Side-chain replacements in a minibinder against a NatK C-terminal domain-containing protein

The target was a sensor histidine kinase NatK C-terminal domain-containing protein from Bacillota, or possibly one domain of it: MIDQKIDSIVREMNHLGVIISFNGSFTQKIIEEIGEAIKNYIEQDKTEDMDEKKSYDIFSIYIEQSQNIKNYFYKKVTYNKESEFVKLAFESIIVIGKENNHYYVCSGNIIDNVDIKELKEKIEYVNSQDKVQLRKCYKEKLKNSRNNDLGAGLGLIDMARKSSGLLKYSFIERDENHSFFILRVSI

The starting design was an 86-residue minibinder with three helices: MSKKEEEKKYEKIAKKFVKEFKKYVKKFLKKLKKKKKKDDDDDDDDDDELEILIWKFYKKSKLGKSVEVFRLVVRLLQLEFIELLE

Computed backbone of the complex, before any changes:
């Protein structure tokens, strides 16, 4: 029962430095309203750990991760017609918080096991690059977008170039067809 | 509407806001043109300064809370910044 667990939930969230969390299906409206809450929370943060660049990076990374979740389920349901992903989309989560003087944005969502290899390879590629290489790669992808495809393939590179370290990720098996994908970006 | 058609809609809106933003940061863009003949490693600081200016403009503007337009405005302006320095 929730009333019997809410005290321990709040204590664990405080221990993890959670500022904002959302668990559920990611719609465009939800992403935008949580984005407004994040902007308001950041504006009230007067600690020396917060500045304009860091506030931009937190917001930008939140947008990329939340859009990745939304677009993944849109593709599975609408293009691939895999209707089981309608319900699986509700197991998605995003958490914005602060641990050890670093802000983080951490997401989780169900992923089809057939998609793991490609996603893992993309993350490992950006994690193998230093910041100079990431900035160069980001600029090259922008130039190669040719005005018509500006959003394609930039999200992981953008998050990695803003991160204070490597993109942290894991896959937790749920069944033979599905896993829970976790991505943490520290700022 | 397909994801591709929706992205094209947001691109049209974003291009209108890029035009408005360029008026806002005209002085900054002029400063960057002068730096071009130095041709040095300090471009990382200019990238961060551009992002901060876009962020400040977004917070002041009436973009209607559209995160898709915001994301596209950032990328379009970054592309123009790169092309200016080439």
């Amino acid at each position: 029962m929730i009333d019997q667990k809410i005290d321990s939930i709040v204590r664990e969230m405080n221990h993890l430095g959670v500022i904002i969390s959302f668990n559920g299906s990611f719609t465009q409206k939800i992403i935008e309203e949580i984005g407004e809450a994040i902007k308001n929370y950041i504006e009230q943060d007067k600690t020396e750990d917060m500045d304009e660049k860091k506030s931009y990076d937190i917001f930008s990374i939140y947008i990329e991760q939340s859009q990745n979740i939304k677009n993944y389920f849109y593709k599975k349901v609408t293009y691939n017609k895999e209707s089981e992903f309608v319900k699986l989309a509700f197991e998605s989560i995003i958490v914005i918080g602060k641990e050890n003087n670093h802000y983080y944005v951490c997401s989780g969502n169900i992923i089809d096991n057939v998609d793991i290899k490609e996603l893992k390879e993309k993350i490992e590629y950006v994690n193998s690059q230093d910041k100079v290489q990431l900035r160069k790669c980001y600029k090259e992808k922008l130039k190669n977008s040719r005005n018509n495809d500006l959003g394609a393939g930039l999200g992981l590179i953008d998050m990695a170039r803003k991160s204070s370290g490597l993109l942290k990720y894991s896959f937790i098996e749920r069944d033979e067809n599905h896993s829970f994908f976790i991505l943490r970006v520290s700022i | 509407m397909s994801k591709k058609e929706e992205e094209k809609k947001y691109e049209k809106i974003a291009k209108k806001f890029v035009k408005e933003f360029k008026k806002y940061v005209k002085k900054f863009l002029k400063k960057l043109k002068k730096k071009k003949k130095k041709d040095d490693d300090d471009d990382d600081d200019d990238d961060d300064e551009l992002e901060i200016l876009i962020w400040k403009f977004y917070k002041k503007s009436k973009l209607g809370k559209s995160v898709e337009v915001f994301r596209l405005v950032v990328r379009l302006l970054q592309l123009e910044f790169i092309e200016l320095l080439e």

The site was mostly helical. Binder helices 2 and 3 covered the target's hydrophobic Tyr56, Phe59 and Ile63, with charged target residues such as Lys39, Glu52, Lys53 and Glu64 around them. The binder also reached the target's helical stretch from Arg135 to Lys143 and a loop carrying Leu150. All structures and binding effects here were computed, and none was measured. Each trial modified the best design so far, called the reference.

Trial 1 combined Y58W and Q78L, and the variant was predicted to associate about as readily as the starting design. In binder helix 2, Tyr58 had rested against target Lys39 and Phe59, whereas tryptophan only grazed Lys39. In helix 3, Leu78 stayed against target Tyr138 but lacked glutamine's hydrogen bond to it. New hydrogen bonds elsewhere may have compensated. Neither replacement was kept.

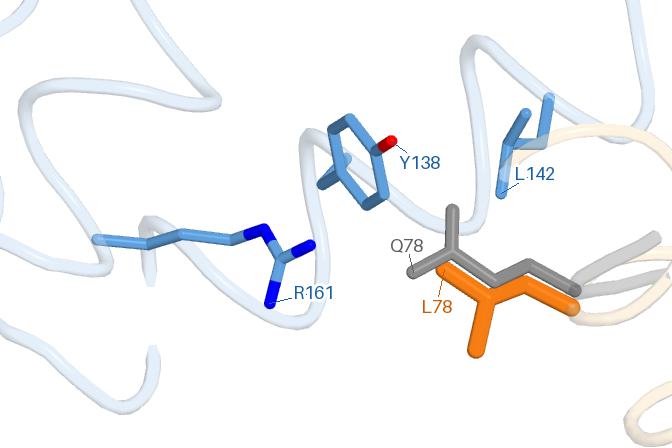
Q78L near target Tyr138, Leu142 and Arg161, with the old side chain gray, the new one orange and target residues blue. Only one of the repeated predictions is pictured each time, with dashes for its possible hydrogen bonds; the description keeps to bonds found in a majority of the models.

As for F70I and L79F in trial 2, the binder ended up with weaker predicted binding, and both were dropped. The ring of Phe70 in helix 3 had lain against target Tyr56 and Phe59, while isoleucine hardly reached Phe59. Binder Phe79 kept leucine's contacts with target Leu142 and Lys143 and added Arg146. Lost aromatic packing was a plausible cause, though it was not tested alone.

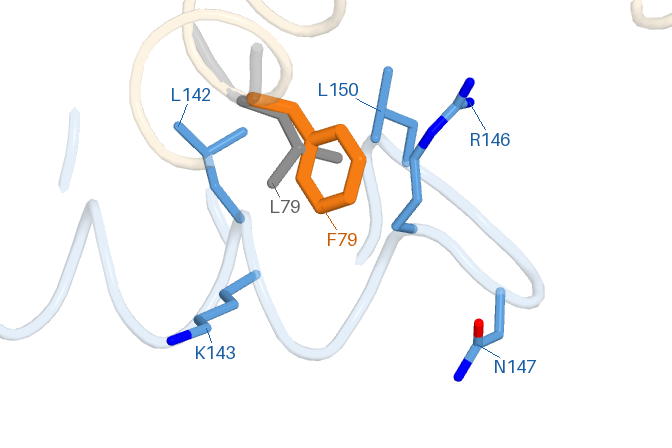
L79F near target Leu142, Lys143 and Arg146.

Trial 3, E51L with L76R, was an affinity-neutral change in the prediction and was not retained. Leu51 in helix 2 still touched target Tyr56. It gave up salt bridges to target Lys53 and Arg161 but also removed a negative charge near target Asp57 and Asp158, effects that may have cancelled. Binder Arg76 lay against target Leu150, as leucine had.

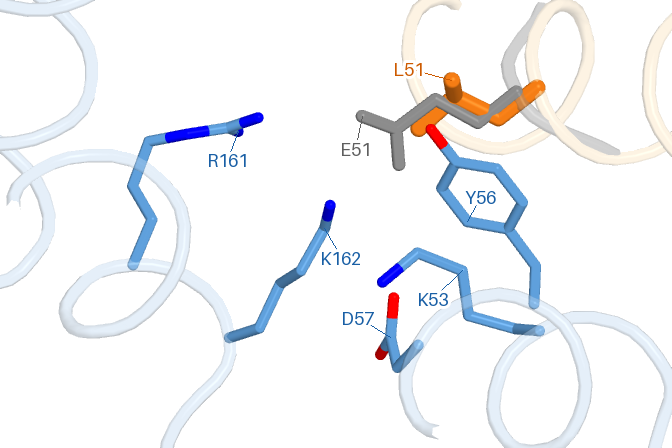
E51L near target Lys53, Tyr56, Asp57 and Arg161.

For E51F with V67I in trial 4, predicted affinity declined sharply, and the pair was discarded. Phenylalanine removed the charge behind binder Glu51's salt bridges, and isoleucine enlarged a helix 3 side chain that had touched target Glu32 and Ile63. Crowding was possible, but the complex could not be modelled reliably, so no new contacts could explain the loss.

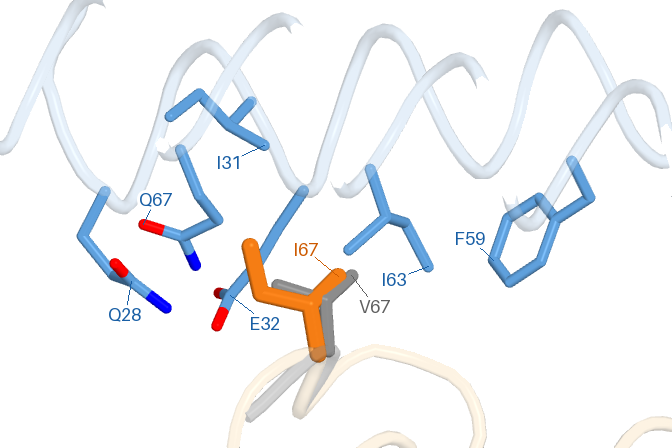
V67I near target Ile31, Glu32, Phe59 and Ile63.

Trial 5 combined E7Y and Y58W, and the variant was expected to associate more readily than the reference. Glu7 in helix 1 had made no lasting contact, while tyrosine brushed the target loop at Asp149 and Leu150. Binder Trp58 again only grazed target Lys39, which gained a hydrogen bond to the binder's Gly64 backbone. The neutral pair in trial 1 hinted that Tyr7 made the difference, although Q78L could have masked a benefit there. This variant became the reference.

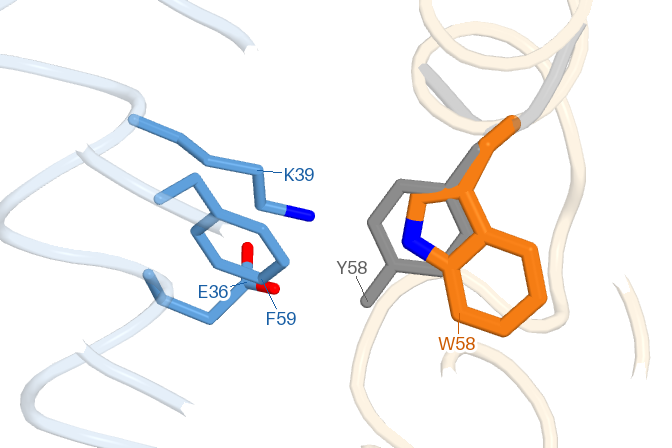
Y58W near target Glu36, Lys39 and Phe59.

With G64R and L72Y in trial 6, the modelled binder ended up binding about as well as before. Arg64, in the loop before helix 3, formed a salt bridge with target Glu36 but sat near the positive target Lys39, perhaps offsetting the attraction. Binder Tyr72 simply took over leucine's contact with target Leu150. The reference stayed unchanged.

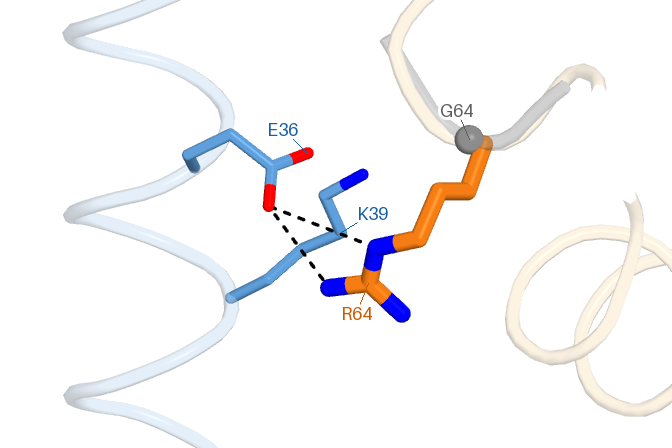
G64R near target Glu36 and Lys39.

Trial 7, E51Y with L76Q, was predicted to be a strongly affinity-reducing change and was dropped. Binder Tyr51 leaned on target Lys53 and Tyr56 and hydrogen-bonded to Arg161, in place of glutamate's salt bridges. Binder Gln76 let go of target Leu150. Trial 3 had tolerated losing the same salt bridges, so aromatic bulk at 51 or the lost loop contact seemed likelier causes.

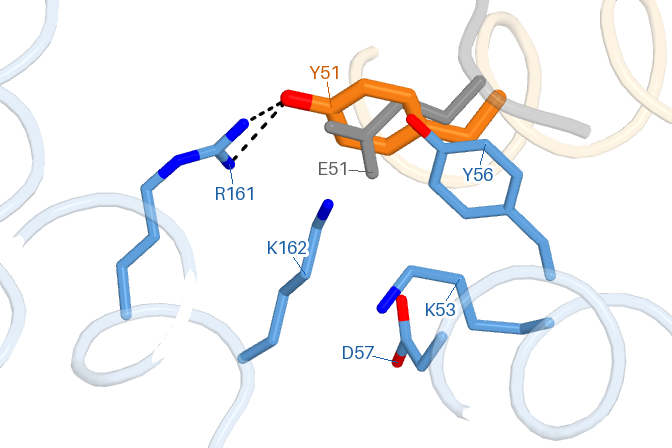
E51Y near target Lys53, Tyr56 and Arg161.

For W55I with K59R in trial 8, computed affinity declined, and neither was kept. Trp55 in helix 2 had spanned target Lys39, Glu52, Ser55, Tyr56 and Phe59, with a hydrogen bond to Ser55. Isoleucine reached only Tyr56 and was probably too small for that surface. Binder Arg59 may also have contributed, since it kept lysine's salt bridge to target Glu43 but lost the one to Glu52.

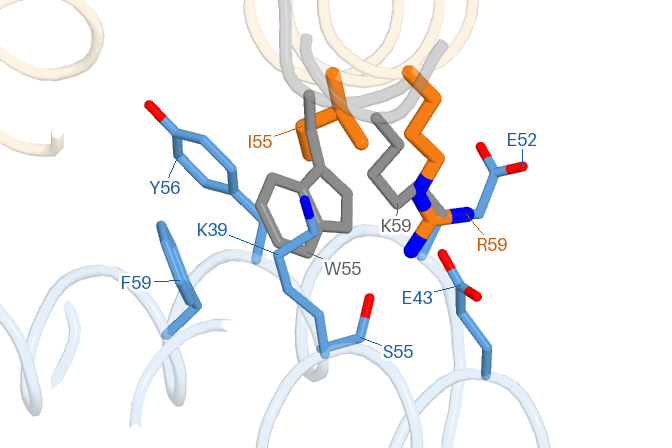
W55I and K59R near target Lys39, Glu43, Glu52, Tyr56 and Phe59.

Trial 9 combined E11M and D47E, giving a variant predicted to associate more readily than the reference. In helix 1, Met11 reached target Leu150, where glutamate had made no stable contact, and binder Tyr7 gained a hydrogen bond to that leucine's backbone. In helix 2, the longer Glu47 kept aspartate's salt bridges to target Arg135 and Lys139 and also lay along Lys139. Either gain in packing could have helped, and both replacements were carried forward.

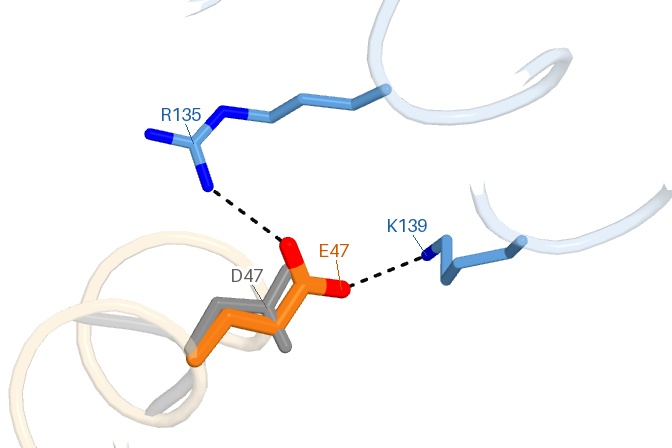
D47E near target Arg135 and Lys139.

As for D48I, K59M, K62G and E68M in trial 10, the binder ended up with better predicted binding and became the reference. Binder Ile48 stayed against target Lys53 without aspartate's salt bridges to Lys53 and Arg135. Binder Met59 traded a salt bridge to target Glu52 for contact with Lys39 and Glu43, and binder Met68 rested on target Gln67 where glutamate had hydrogen-bonded. Loop position 62 had no persistent target contact either way. Long polar side chains have hydrocarbon stems, and covering those on the target may have paid off, but no single replacement could be credited.

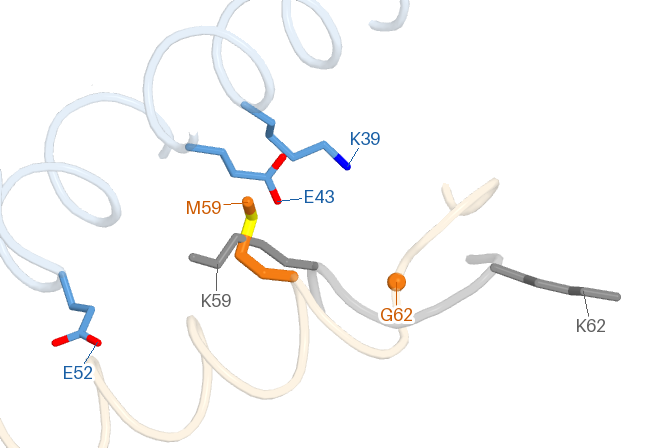
K59M and K62G, shown with target Lys39, Glu43 and Glu52.

Trial 11, K3M with L76W, was computed to be a strongly affinity-reducing change and was discarded. Met3 in helix 1 touched target Tyr74 as lysine had, but binder Trp76 made only glancing contact with target Leu150. Binder Met11 also lost Leu150, and Tyr7's hydrogen bonding moved from the target's Asn147 and Leu150 backbone to Asn148. The large indole may have disturbed the fit around this loop.

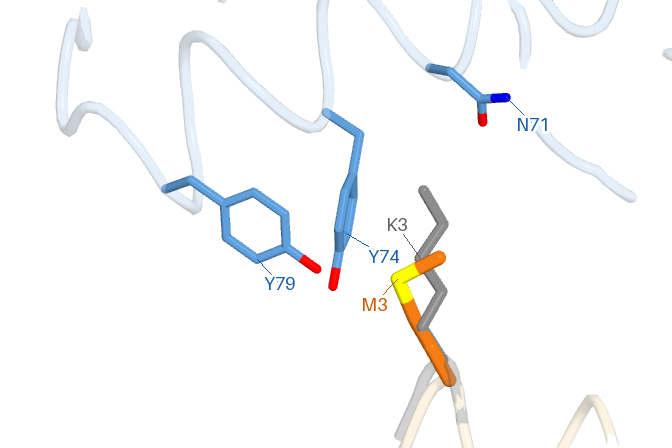
K3M near target Asn71, Tyr74 and Tyr79.

For Y10A with M59W in trial 12, predicted affinity fell steeply, so the reference stood. Alanine in helix 1 removed Tyr10's faint contact with target Gln28, while binder Trp59 met target Lys39 and Glu43 as methionine had. These local changes explained little. Lost hydrogen bonds from binder Ser66 to target Glu32 and from binder Arg75 to the target's Leu150 backbone suggested a wider shift.

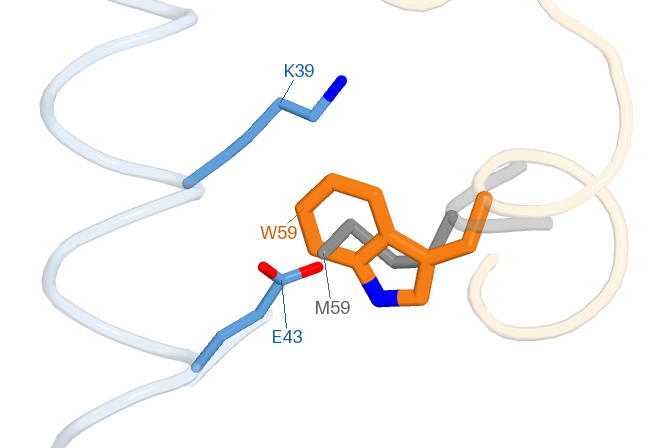
M59W near target Lys39 and Glu43.

Trial 13 combined K3Q and V67A, and the variant was expected to associate less readily than the reference. Binder Gln3 preserved the contact with target Tyr74. Binder Ala67 kept its backbone hydrogen bond to target Glu32 and still touched Ile63, but lost valine's packing against Glu32 and Phe59. A methyl group may have underfilled that space. Neither replacement was kept.

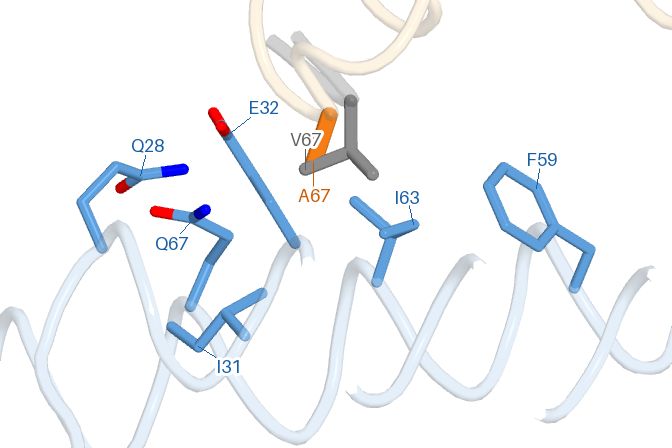
V67A near target Glu32, Phe59 and Ile63.

With Y10F and K56Q in trial 14, the binder ended up binding worse in the prediction, and both were dropped. Without the hydroxyl, binder residue 10 no longer skimmed target Gln28. In helix 2, Gln56 replaced lysine's salt bridge to target Glu52 with a hydrogen bond. The missing hydroxyl, the missing charge or both could have mattered.

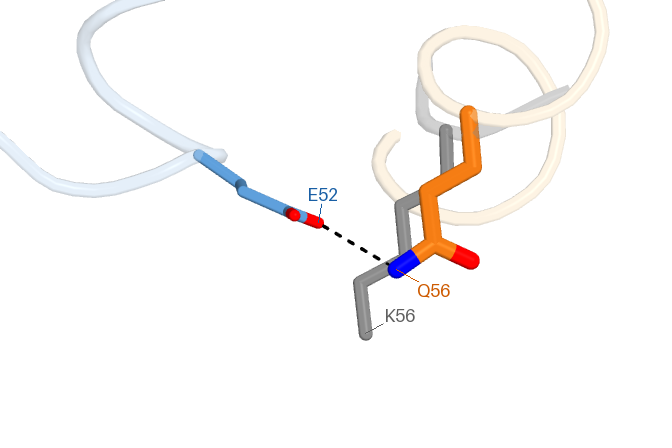
K56Q near target Glu52.

Trial 15, F70I with R75M, was a strongly affinity-reducing change as modelled and was not retained. Binder Ile70 again only brushed target Phe59, losing Tyr56 and Ile63. In helix 3, Met75 kept much of arginine's packing but could not supply its salt bridge to target Glu64 or its hydrogen bonds to the backbone of target Leu150 and Gly151. The drop exceeded that in trial 2, suggesting a role for Arg75, although the reference and accompanying replacement both differed.

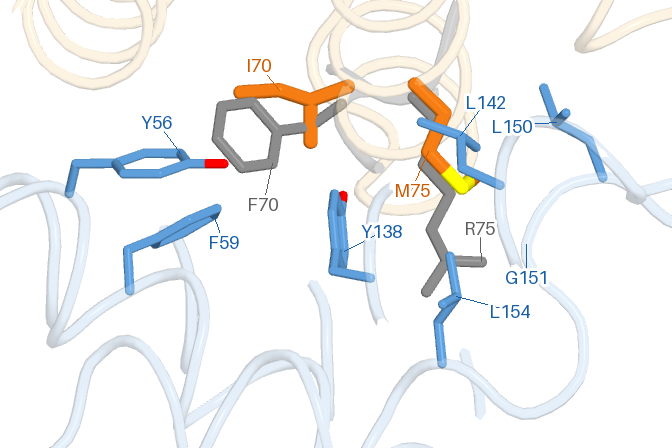
R75M and F70I near target Tyr56, Phe59, Leu142, Leu150 and Gly151.

For F70L with Q78I in trial 16, computed affinity declined greatly, and the pair was discarded. Binder Leu70 held target Phe59 but not Tyr56 or Ile63, suggesting that hydrophobicity could not substitute for the ring's reach. Binder Ile78 touched target Tyr138 and Leu142 but lost the hydrogen bond to Tyr138, a loss tolerated in trial 1.

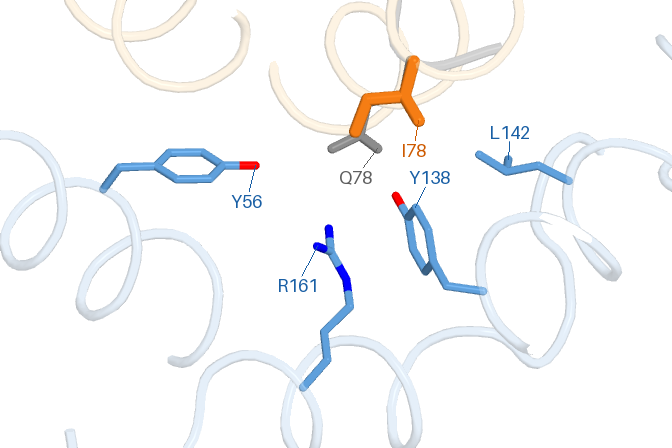
Q78I near target Tyr56, Tyr138 and Leu142.

Trial 17 combined E51V and F70Q, and the variant was predicted to associate far less readily than the reference. Binder Val51 touched target Lys53 and Tyr56 but lost the salt bridges, while binder Gln70 scarcely met target Phe59. A polar amide was probably a poor match for the hydrophobic patch that phenylalanine had covered. Neither replacement was kept.

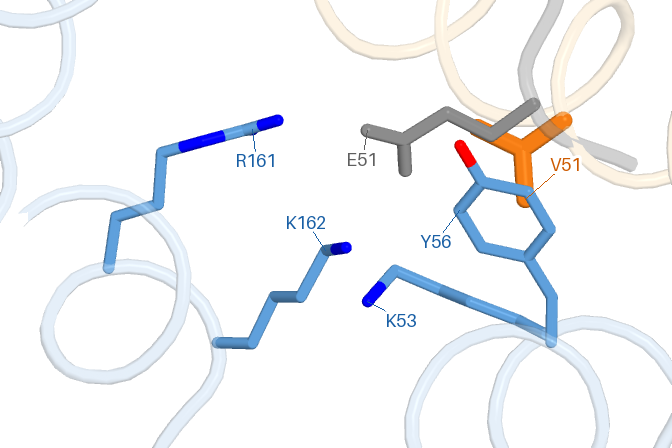
E51V near target Lys53, Tyr56 and Arg161.

The best design overall came from trial 10 and carried E7Y, E11M, D47E, D48I, Y58W, K59M, K62G and E68M. It was predicted to bind far better than the start, with a confidently modelled interface.

Its sequence was: MSKKEEYKKYMKIAKKFVKEFKKYVKKFLKKLKKKKKKDDDDDDDDEIELEILIWKFWMKSGLGKSVMVFRLVVRLLQLEFIELLE

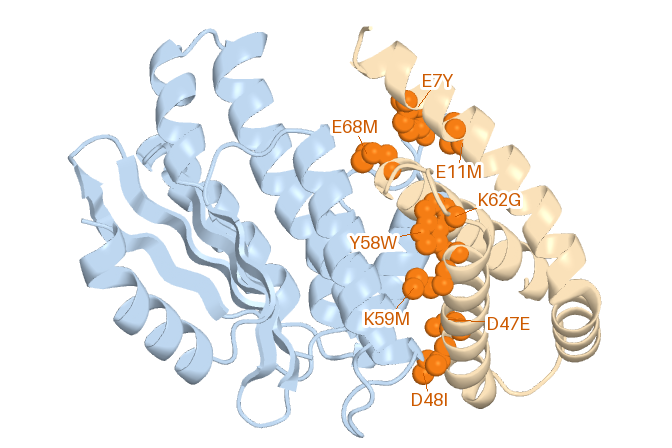
The final complex, with the target pale blue, the binder pale orange and side chains that differ from the start as orange spheres.

Because replacements always came in groups, the preferences at single positions were inferences. The predictions favored large aromatics at binder positions 55 and 70, with tryptophan and phenylalanine covering target Tyr56 and Phe59, and binder Val67 filling in beside target Ile63. At the target's Leu150 loop they favored binder Tyr7 and Arg75 for backbone hydrogen bonds and Met11 and Leu76 for packing, with Arg75 also pairing with target Glu64.

Around that core, the predictions favored an acid at binder position 47 facing target Lys139, lysine at 56 facing target Glu52, and tyrosine retained at 10. Nonpolar side chains at binder positions 48, 59 and 68 did well together, even at the cost of salt bridges. The changes to avoid, judging by the variants with weaker predicted binding, were a nonaromatic residue at 70, a smaller one at 55 or 67, an aromatic at 51, loss of arginine at 75, and a side chain at 76 that gave up close contact with target Leu150.